# Side-chain changes in a minibinder against a Streptomyces I36 protein

The target is a peptidase inhibitor family I36 protein from Streptomyces, or possibly one domain of it.

Target sequence: MRFKTASALLAATAAVATTLGVATPASAGPMTGLYLGEHQGLGGNVWFFLGDTPNVRGAEDRASSVRNESGSAWILFEHKNYGGRAYCSPPYSWFNDLHVSWIGFGDKISSVKPMADCAGYPSL

Starting binder sequence: QSRSEFFPNMSDEEYIELLREMGRLIEEYGVDSFTIKVKKGNYYLTVGDKEVKVSSEEADFDAVIELFIELLEQ

The two are predicted to dock like this:
């Protein structure tokens, strides 16, 4: 079973925060970045991005899963240059199958960028 | 999704930790992206135009990280 909720892992990450003092620094940037996987659960090809990506190139229209390993939200756009339908990947979250019927965003992603929050885009 | 899509010597959890470490390394080296390609049971690590093959049968966490660092230092 794949847990959608990084909260269980974030709860473990919060326990990591008790081991050494990186309590949510005021700086907003991502600590790391966004993973796109070709198949469910980051299977198949995997692409990693650190920041603004107006064209995901080899990942275009191929991603079926996403994992946000950063403190930023990441907006995932259907078209290049941040256009079309979009979904938000909240900080430290993942979604194992973008093809599920209530999302319907598998093989759609063409651009991605981090933002301070989901900015009104629907969350995965 | 079967474990056949991951390095055969790694658990799902270990693969996620591998990805996290690779992401940390990419940030340390000032590079903006990387890719893991899977083709016919072999893995290829790519950064920009550079690529290295990793045999899925011989790869473990440390071996992949060493190859990735070598790739980043080219």
């Amino acid at each position: 079973m794949r847990f959608k909720t990084a909260s269980a892992l974030l709860a473990a990450t919060a326990a990591v925060a008790t081991t050494l003092g990186v309590a949510t620094p005021a700086s907003a940037g991502p600590m790391t970045g966004l993973y796109l996987g070709e198949h469910q659960g980051l299977g198949g090809n995997v692409w990693f991005f650190l920041g603004d990506t107006p064209n995901v190139r080899g990942a275009e229209d191929r991603a079926s899963s996403v994992r946000n390993e950063s403190g930023s939200a990441w907006i995932l756009f259907e078209h290049k240059n941040y256009g079309g339908r979009a979904y938000c990947s909240p900080p430290y979250s993942w979604f194992n199958d973008l093809h599920v019927s209530w999302i319907g965003f598998g093989d759609k992603i063409s651009s991605v960028k981090p933002m301070a929050d989901c900015a009104g885009y629907p969350s995965l | 999704q079967s474990r056949s899509e991951f390095f055969p010597n790694m658990s799902d959890e270990e693969y996620i930790e591998l990805l996290r470490e690779m992401g940390r390394l990419i940030e340390e080296y000032g590079v903006d992206s990387f890719t893991i390609k899977v083709k016919k049971g072999n893995y290829y690590l790519t950064v920009g135009d550079k690529e290295v093959k990793v045999s899925s049968e011989e790869a473990d966490f440390d071996a992949v990280i060493e190859l990735f660092i070598e790739l980043l230092e080219q």

All structures and binding effects described here are predicted by computation, and none has been measured.

## Trial 1

With Thr35Ile and Val38Pro in the binder's first strand, the design ranks lower than the start, which remains the current lead. Ile35 rests against target Trp47, as threonine does. Pro38 stays against target Gly44 but loses valine's backbone hydrogen bond to target Asn45. Proline has no amide hydrogen to donate, a plausible cost that new packing between binder Lys37 and Asn45 apparently does not offset.

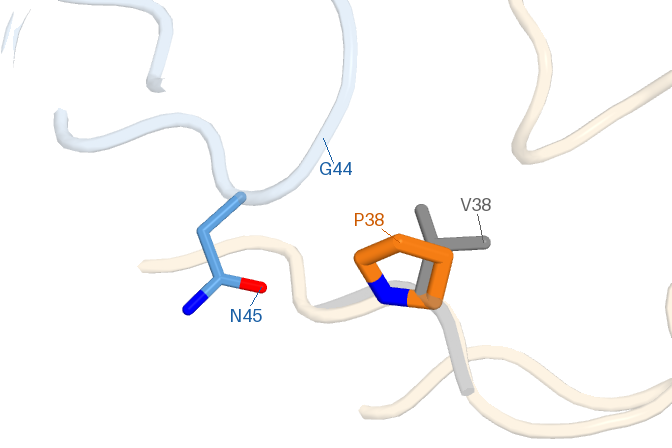
Val38Pro near target Gly44 and Asn45, with the old binder overlaid on the new pose; the old side chain is gray, the new one orange and target residues blue. These views use one predicted model apiece and draw its polar contacts as dashes; only those that persist from model to model count as bonds in the text.

## Trial 2

Gln1Gly and Tyr15Phe leave the ranking essentially unchanged, and neither is kept. Binder Gln1 only grazes target His39 and Gln40, and glycine makes no stable contact. On the first helix, Phe15 brushes target Leu42 and Val46 just as tyrosine does, suggesting that the hydroxyl contributes little. Binder Ile26 also loses its packing on target Leu50, without evident penalty.

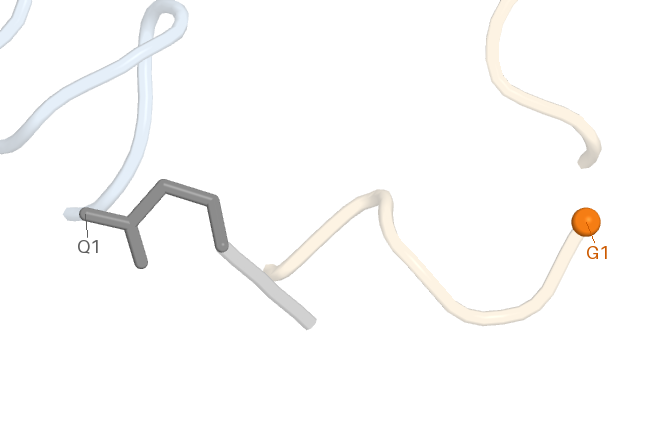
Gln1Gly, with the old binder overlaid on the new pose and no target residue near enough to draw.

## Trial 3

The modelled interface deteriorates with Glu5Asp and Ile26Leu, so the current lead stands. Glu5, in the binder's N-terminal loop, packs against target His39 and Gly43 and hydrogen-bonds to His39 and the Gly44 backbone. The shorter aspartate holds none of these contacts. On the first helix, Leu26 keeps target Phe48 but loses Leu50. Either change could be responsible.

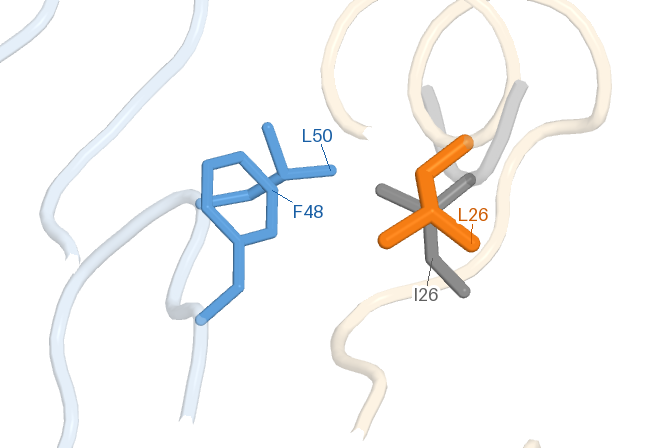
Ile26Leu beside target Phe48 and Leu50.

## Trial 4

Glu5Gln with Tyr15Leu is predicted to diminish binding sharply, and the pair is dropped. Glutamine matches glutamate's length but lacks its charge, and it makes no lasting contact with the target. Leu15 gives up tyrosine's slight contact with target Leu42 and Val46. That small loss hardly explains so large a decline, though the aromatic ring might also support the binder's own fold.

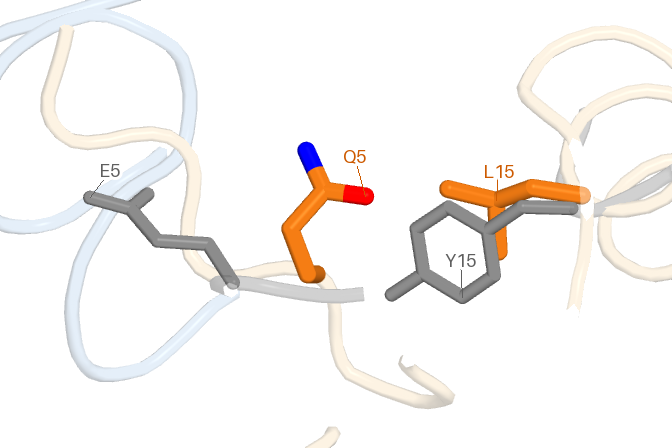
Glu5Gln and Tyr15Leu, with the old binder overlaid on the new pose and no target residue within drawing range.

## Trial 5

Combining Glu5Gln with Leu19Ile ranks worse than the current lead and is not retained. Binder Gln5 again leaves the target loop around His39. Ile19, on the first helix, preserves both leucine's packing against target Tyr35 and its backbone hydrogen bond to that residue. The visible loss is therefore at position 5, although a cost from placing β-branched isoleucine in a helix cannot be excluded.

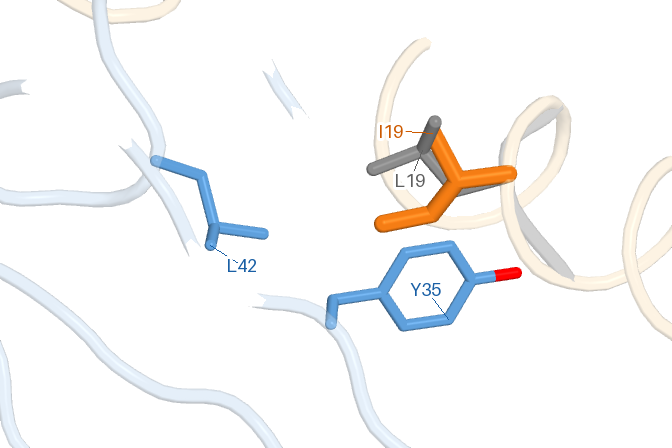
Leu19Ile near target Tyr35 and Leu42, with the old binder overlaid on the new pose.

## Trial 6

Ser4Asp and Val38Pro together rank far lower, leaving the current lead in place. Binder loop position 4 has no stable target contact with either side chain. Pro38 packs against target Gly44 and Asn45, but the backbone hydrogen bond to Asn45 is again missing, and the binder shifts on the target. The recurrence suggests that packing is a poor substitute for this bond.

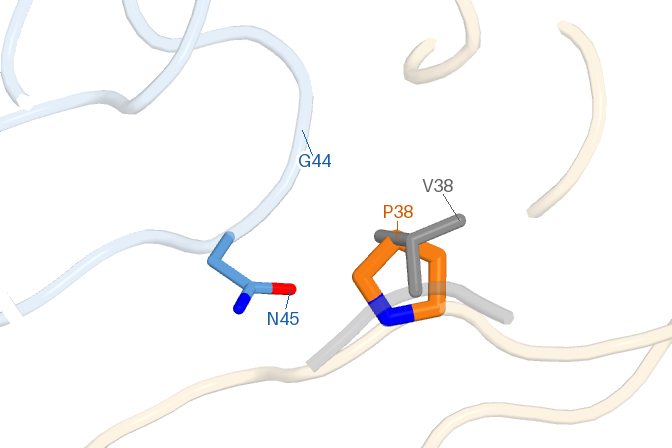
Val38Pro beside target Gly44 and Asn45.

## Trial 7

With Arg20His and Val38Ala, the modelled interface deteriorates severely, and both are discarded. No binding arrangement is predicted reliably, so new contacts cannot be read. In the current lead, helix residue Arg20 forms a salt bridge with target Glu69 despite the nearby positive charge of target Arg67. Shorter, mostly neutral histidine is unlikely to reproduce it, while alanine offers less surface than binder Val38 to target Gly44.

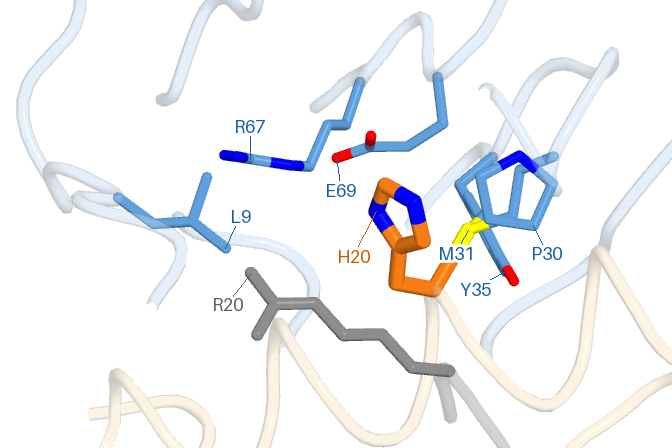
Arg20His with target residues including Tyr35, Arg67 and Glu69.

## Trial 8

The pairing of Ile26Leu and Thr35Ile ranks much worse and is set aside. Binder Leu26 again touches target Phe48 without Leu50, Ile35 stays against target Trp47, and binder Glu27 gains packing on target Met31. These modest differences do not account for the size of the drop, particularly as the Leu50 contact also lapses in trial 2 without harm.

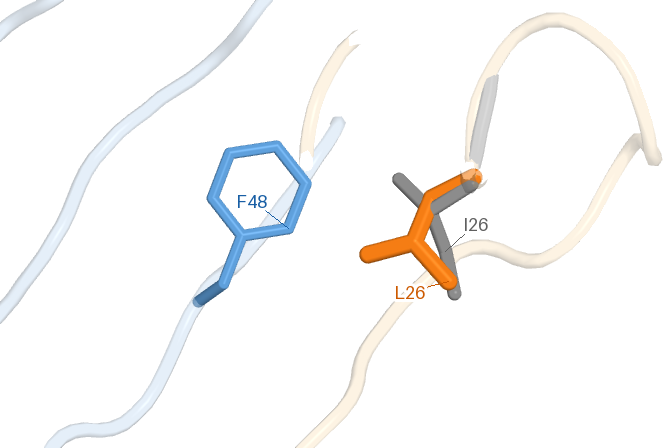
Ile26Leu beside target Phe48, with the old binder overlaid on the new pose.

## Trial 9

Asp32Tyr and Ile36Lys are predicted to diminish binding greatly, and the current lead is unchanged. The variant's placement on the target is uncertain. In the lead, binder Asp32, just before the first strand, and Ile36, within it, make backbone-to-backbone hydrogen bonds with target Leu50 and Val46, respectively. Such bonds depend on main-chain shape, which a bulky ring in the loop or a charge at a hydrophobic strand position may disturb.

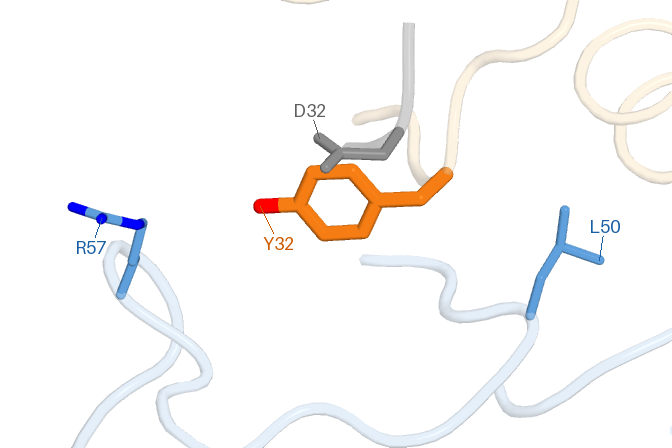
Asp32Tyr near target Leu50 and Arg57.

## Trial 10

Introducing Glu27Asp and Phe34Tyr ranks far lower, so neither is carried forward. The prediction yields no dependable complex. In the current lead, helix residue Glu27 lies against target Leu50, while strand residue Phe34 packs on target Tyr35 and Phe48 and pairs with the Phe48 backbone. Aspartate brings its charge closer to the main chain and tyrosine adds a hydroxyl, and either may suit this largely nonpolar surface poorly.

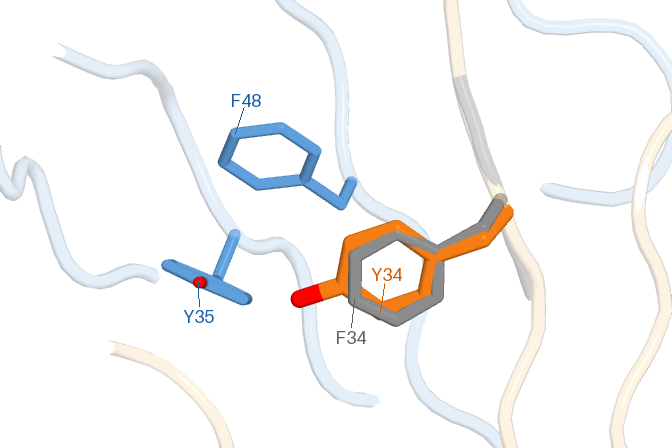
Phe34Tyr near target Tyr35 and Phe48, with the variant overlaid on the earlier design's pose.

## Trial 11

The design carrying Ile16Ser and Leu19Phe ranks much worse and is not adopted. Its position on the target is too uncertain to assign contacts. Both sites lie on the binder's first helix, where Ile16 packs against target Arg67 and Leu19 against target Tyr35. Serine removes hydrophobic surface and is less favorable in helices, while phenylalanine may be too bulky beside Tyr35.

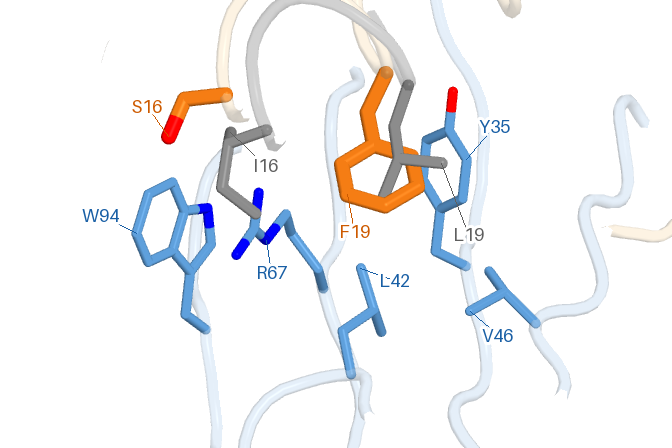
Leu19Phe and Ile16Ser with target Tyr35, Leu42, Val46, Arg67 and Trp94.

## Trial 12

With Glu5Ser and Gly23Pro, the modelled interface improves, and this design becomes the current lead. Gly23, on the first helix, only skims target Thr32, Tyr35 and Phe48, whereas proline packs against all of them. The binder shifts, Ser5 holds none of glutamate's contacts, and binder Ile16 leaves target Arg67.

Proline often disrupts helices, but here its compact, nonpolar ring plausibly fills a gap against the aromatic residues. The changes are not tested separately, yet the result shows that the Glu5 contacts are dispensable in this combination.

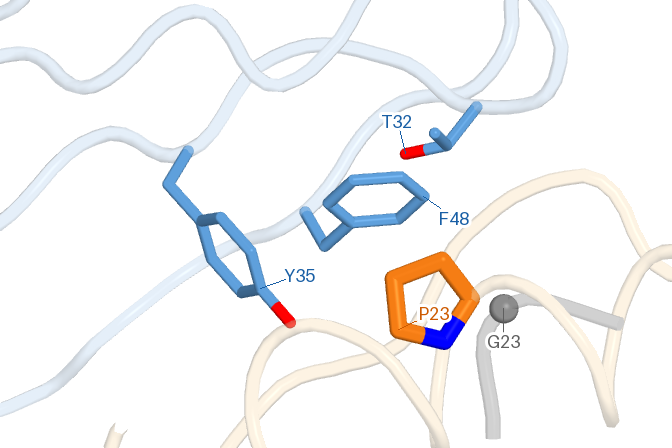
Gly23Pro beside target Thr32, Tyr35 and Phe48.

## Trial 13

Arg3Leu and Glu27Leu are predicted to boost binding, and both enter the current lead. Binder Arg3 has no consistent target contact, whereas Leu3 packs on target Leu42 and Arg67. Leucine can lie along arginine's aliphatic stem without bringing a like charge. Binder Leu27 keeps glutamate's contact with target Leu50, now pairing hydrophobic side chains. Either change, or both, may supply the gain.

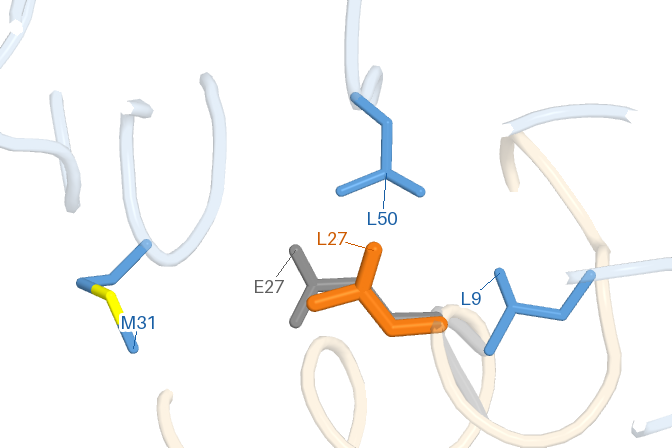
Glu27Leu near target Leu9, Met31 and Leu50, with the old binder overlaid on the new pose.

## Trial 14

Gly30Trp and Ser33Trp rank far below the current lead and are dropped. No trustworthy binding geometry emerges. In the lead, binder Gly30 sits in the loop after the first helix without lasting target contact, and strand residue Ser33 lightly touches target Phe48 and Phe49. Tryptophan might crowd the paired strands, or prevent a turn that relies on glycine's flexibility.

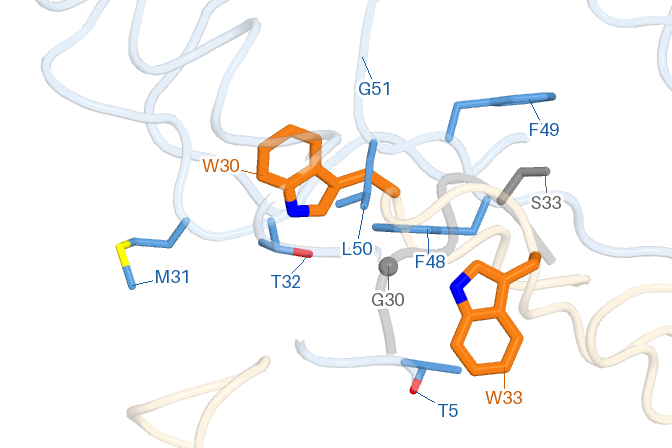
Gly30Trp and Ser33Trp near target residues including Phe48, Phe49 and Leu50, with the variant overlaid on the earlier design's pose.

## Trial 15

The modelled interface deteriorates markedly with Leu3Met and Leu19Phe, and the current lead is retained. Flexible Met3 loses leucine's packing on target Leu42 and Arg67. Binder Phe19 keeps the contacts with target Tyr35 and also reaches Leu42, but binder Arg20 moves away from target Arg67 and loses its salt bridge to Glu69. The larger ring may displace the neighboring arginine, although both Phe19 designs carry a second change.

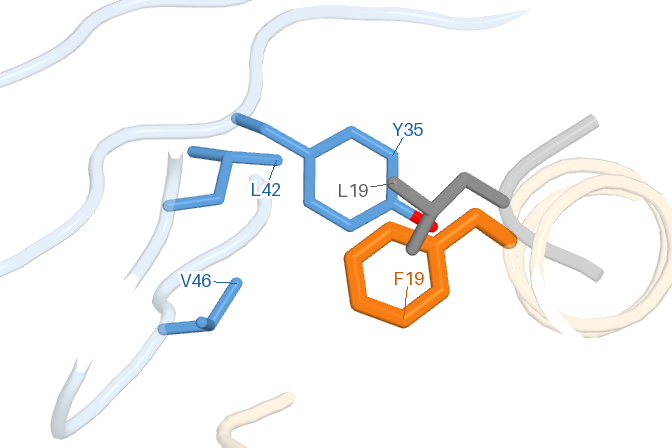
Leu19Phe beside target Tyr35, Leu42 and Val46.

## Trial 16

Phe6Trp with Leu72Ile ranks far worse, and neither is kept. Binder Phe6, in the N-terminal loop, packs on target Val46. Tryptophan adds target Tyr35 and Leu42 and hydrogen-bonds to the Leu42 backbone. However, the binder shifts: its Leu3 loses target Leu42 and Arg67, its Arg20 moves away from Arg67, and its Leu19 packs there instead.

Position 72, on the second helix, stays clear of the target in both designs. The indole may win its contacts at the expense of others, though an internal effect of Ile72 remains possible.

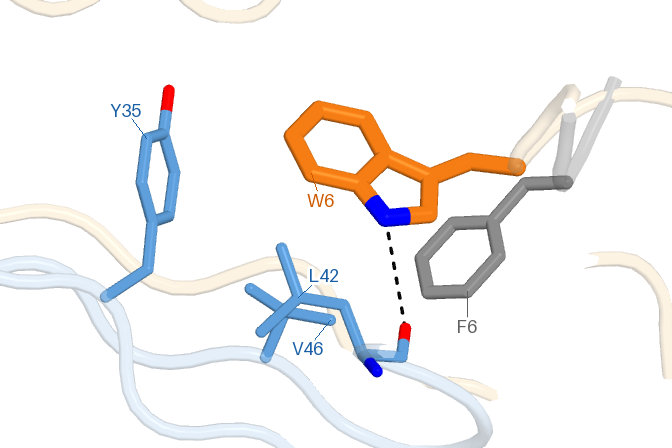
Phe6Trp beside target Tyr35, Leu42 and Val46, with the old binder overlaid on the new pose.

## Trial 17

With Ser2Asn and Phe6Leu, the design ranks higher and becomes the current lead. Neither residue at binder position 2 makes a stable target contact. Leu6 trades phenylalanine's packing on target Val46 for glancing contact with Leu42, Gly43, Gly44 and Val46, while binder Glu28 gains packing on target Leu9. The contacts at the changed sites do not explain the gain, which may reflect how the loop settles as a whole.

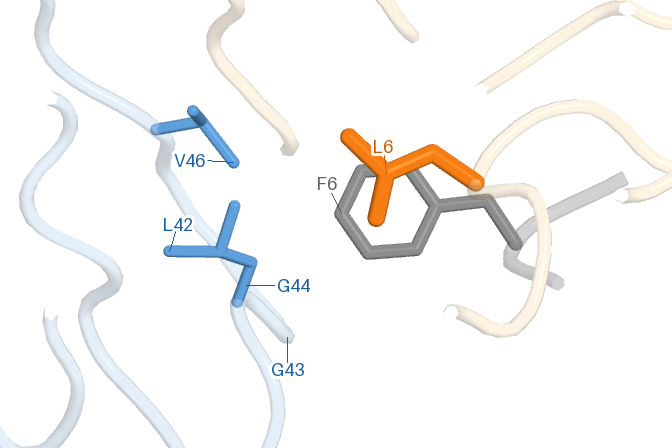
Phe6Leu near target Leu42, Gly43, Gly44 and Val46.

## Trial 18

Glu28Arg and Glu70Ile make no appreciable difference to the ranking, so the current lead stays. Arg28, on the first helix, loses glutamate's packing on target Leu9, and binder Pro23 loses target Thr32. Position 70, on the second helix, has no sustained target contact before or after. The lost contacts therefore appear peripheral.

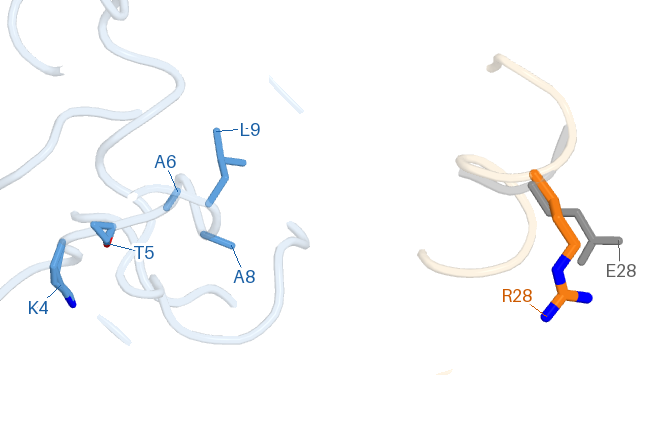
Glu28Arg near target Lys4, Thr5, Ala6, Ala8 and Leu9.

## Trial 19

Gln1Tyr and Leu6Ile are predicted to diminish binding, and the current lead holds. In that lead, binder Gln1 hydrogen-bonds to target Arg67 and Asn96 and packs on Trp94. Tyrosine packs on Arg67 and Trp94 but loses the hydrogen bonds, suggesting that an amide suits this polar site better. Binder Ile6 retains only a light touch on target Leu42, and Glu28 leaves target Leu9, so position 6 may share the cost.

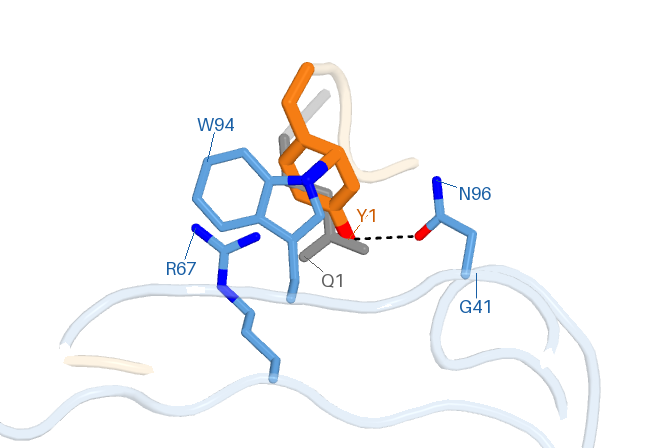
Gln1Tyr with target Gly41, Arg67, Trp94 and Asn96.

## The final design

The best design is the lead from trial 17, carrying Ser2Asn, Arg3Leu, Glu5Ser, Phe6Leu, Gly23Pro and Glu27Leu. It ranks far higher than the start, and its interface is predicted with confidence.

Final binder sequence: QNLSSLFPNMSDEEYIELLREMPRLILEYGVDSFTIKVKKGNYYLTVGDKEVKVSSEEADFDAVIELFIELLEQ

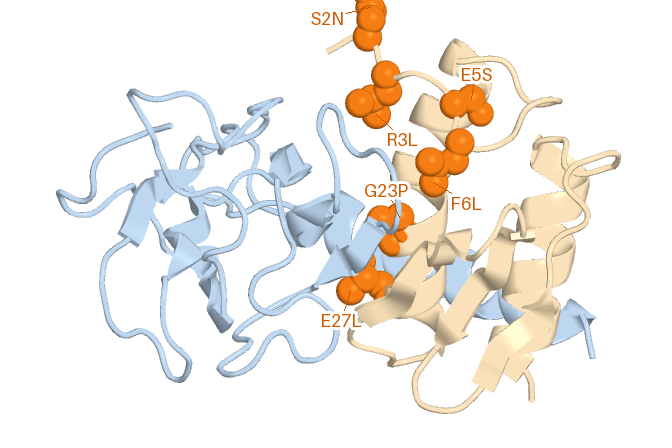
The whole final complex, with the target pale blue, the binder pale orange and side chains that differ from the start shown as orange spheres.

## What the target wants from a binder

The predictions favor a binder strand paired with the target's backbone. Binder Asp32, Phe34 and Ile36 bond to target Leu50, Phe48 and Val46, and the Val38 backbone bonds to Asn45. Binder Ser33 and Thr35 lie against target Phe49 and Trp47.

Alongside this strand, they favor nonpolar side chains of closely matched size: binder Leu19, Pro23, Ile26, Leu27 and Phe34 cover target Tyr35, Phe48 and Leu50. At the edge, long, positive Arg20 pairs with target Glu69, Leu3 packs on target Leu42 and Arg67, and the Gln1 amide bonds to target Arg67 and Asn96. Binder Glu66, Ile69 and Glu73 also touch target Arg2 and Thr5, but their contribution is untested.

The predictions disfavor proline at binder position 38, larger rings at 6 and 19, and tryptophans at 30 and 33. Designs with Leu26, Tyr34, Ile35 or Lys36 also rank lower. Because every trial pairs two changes, these preferences are inferences, but they suggest that added contacts help only when the strand pairing and neighboring packing survive.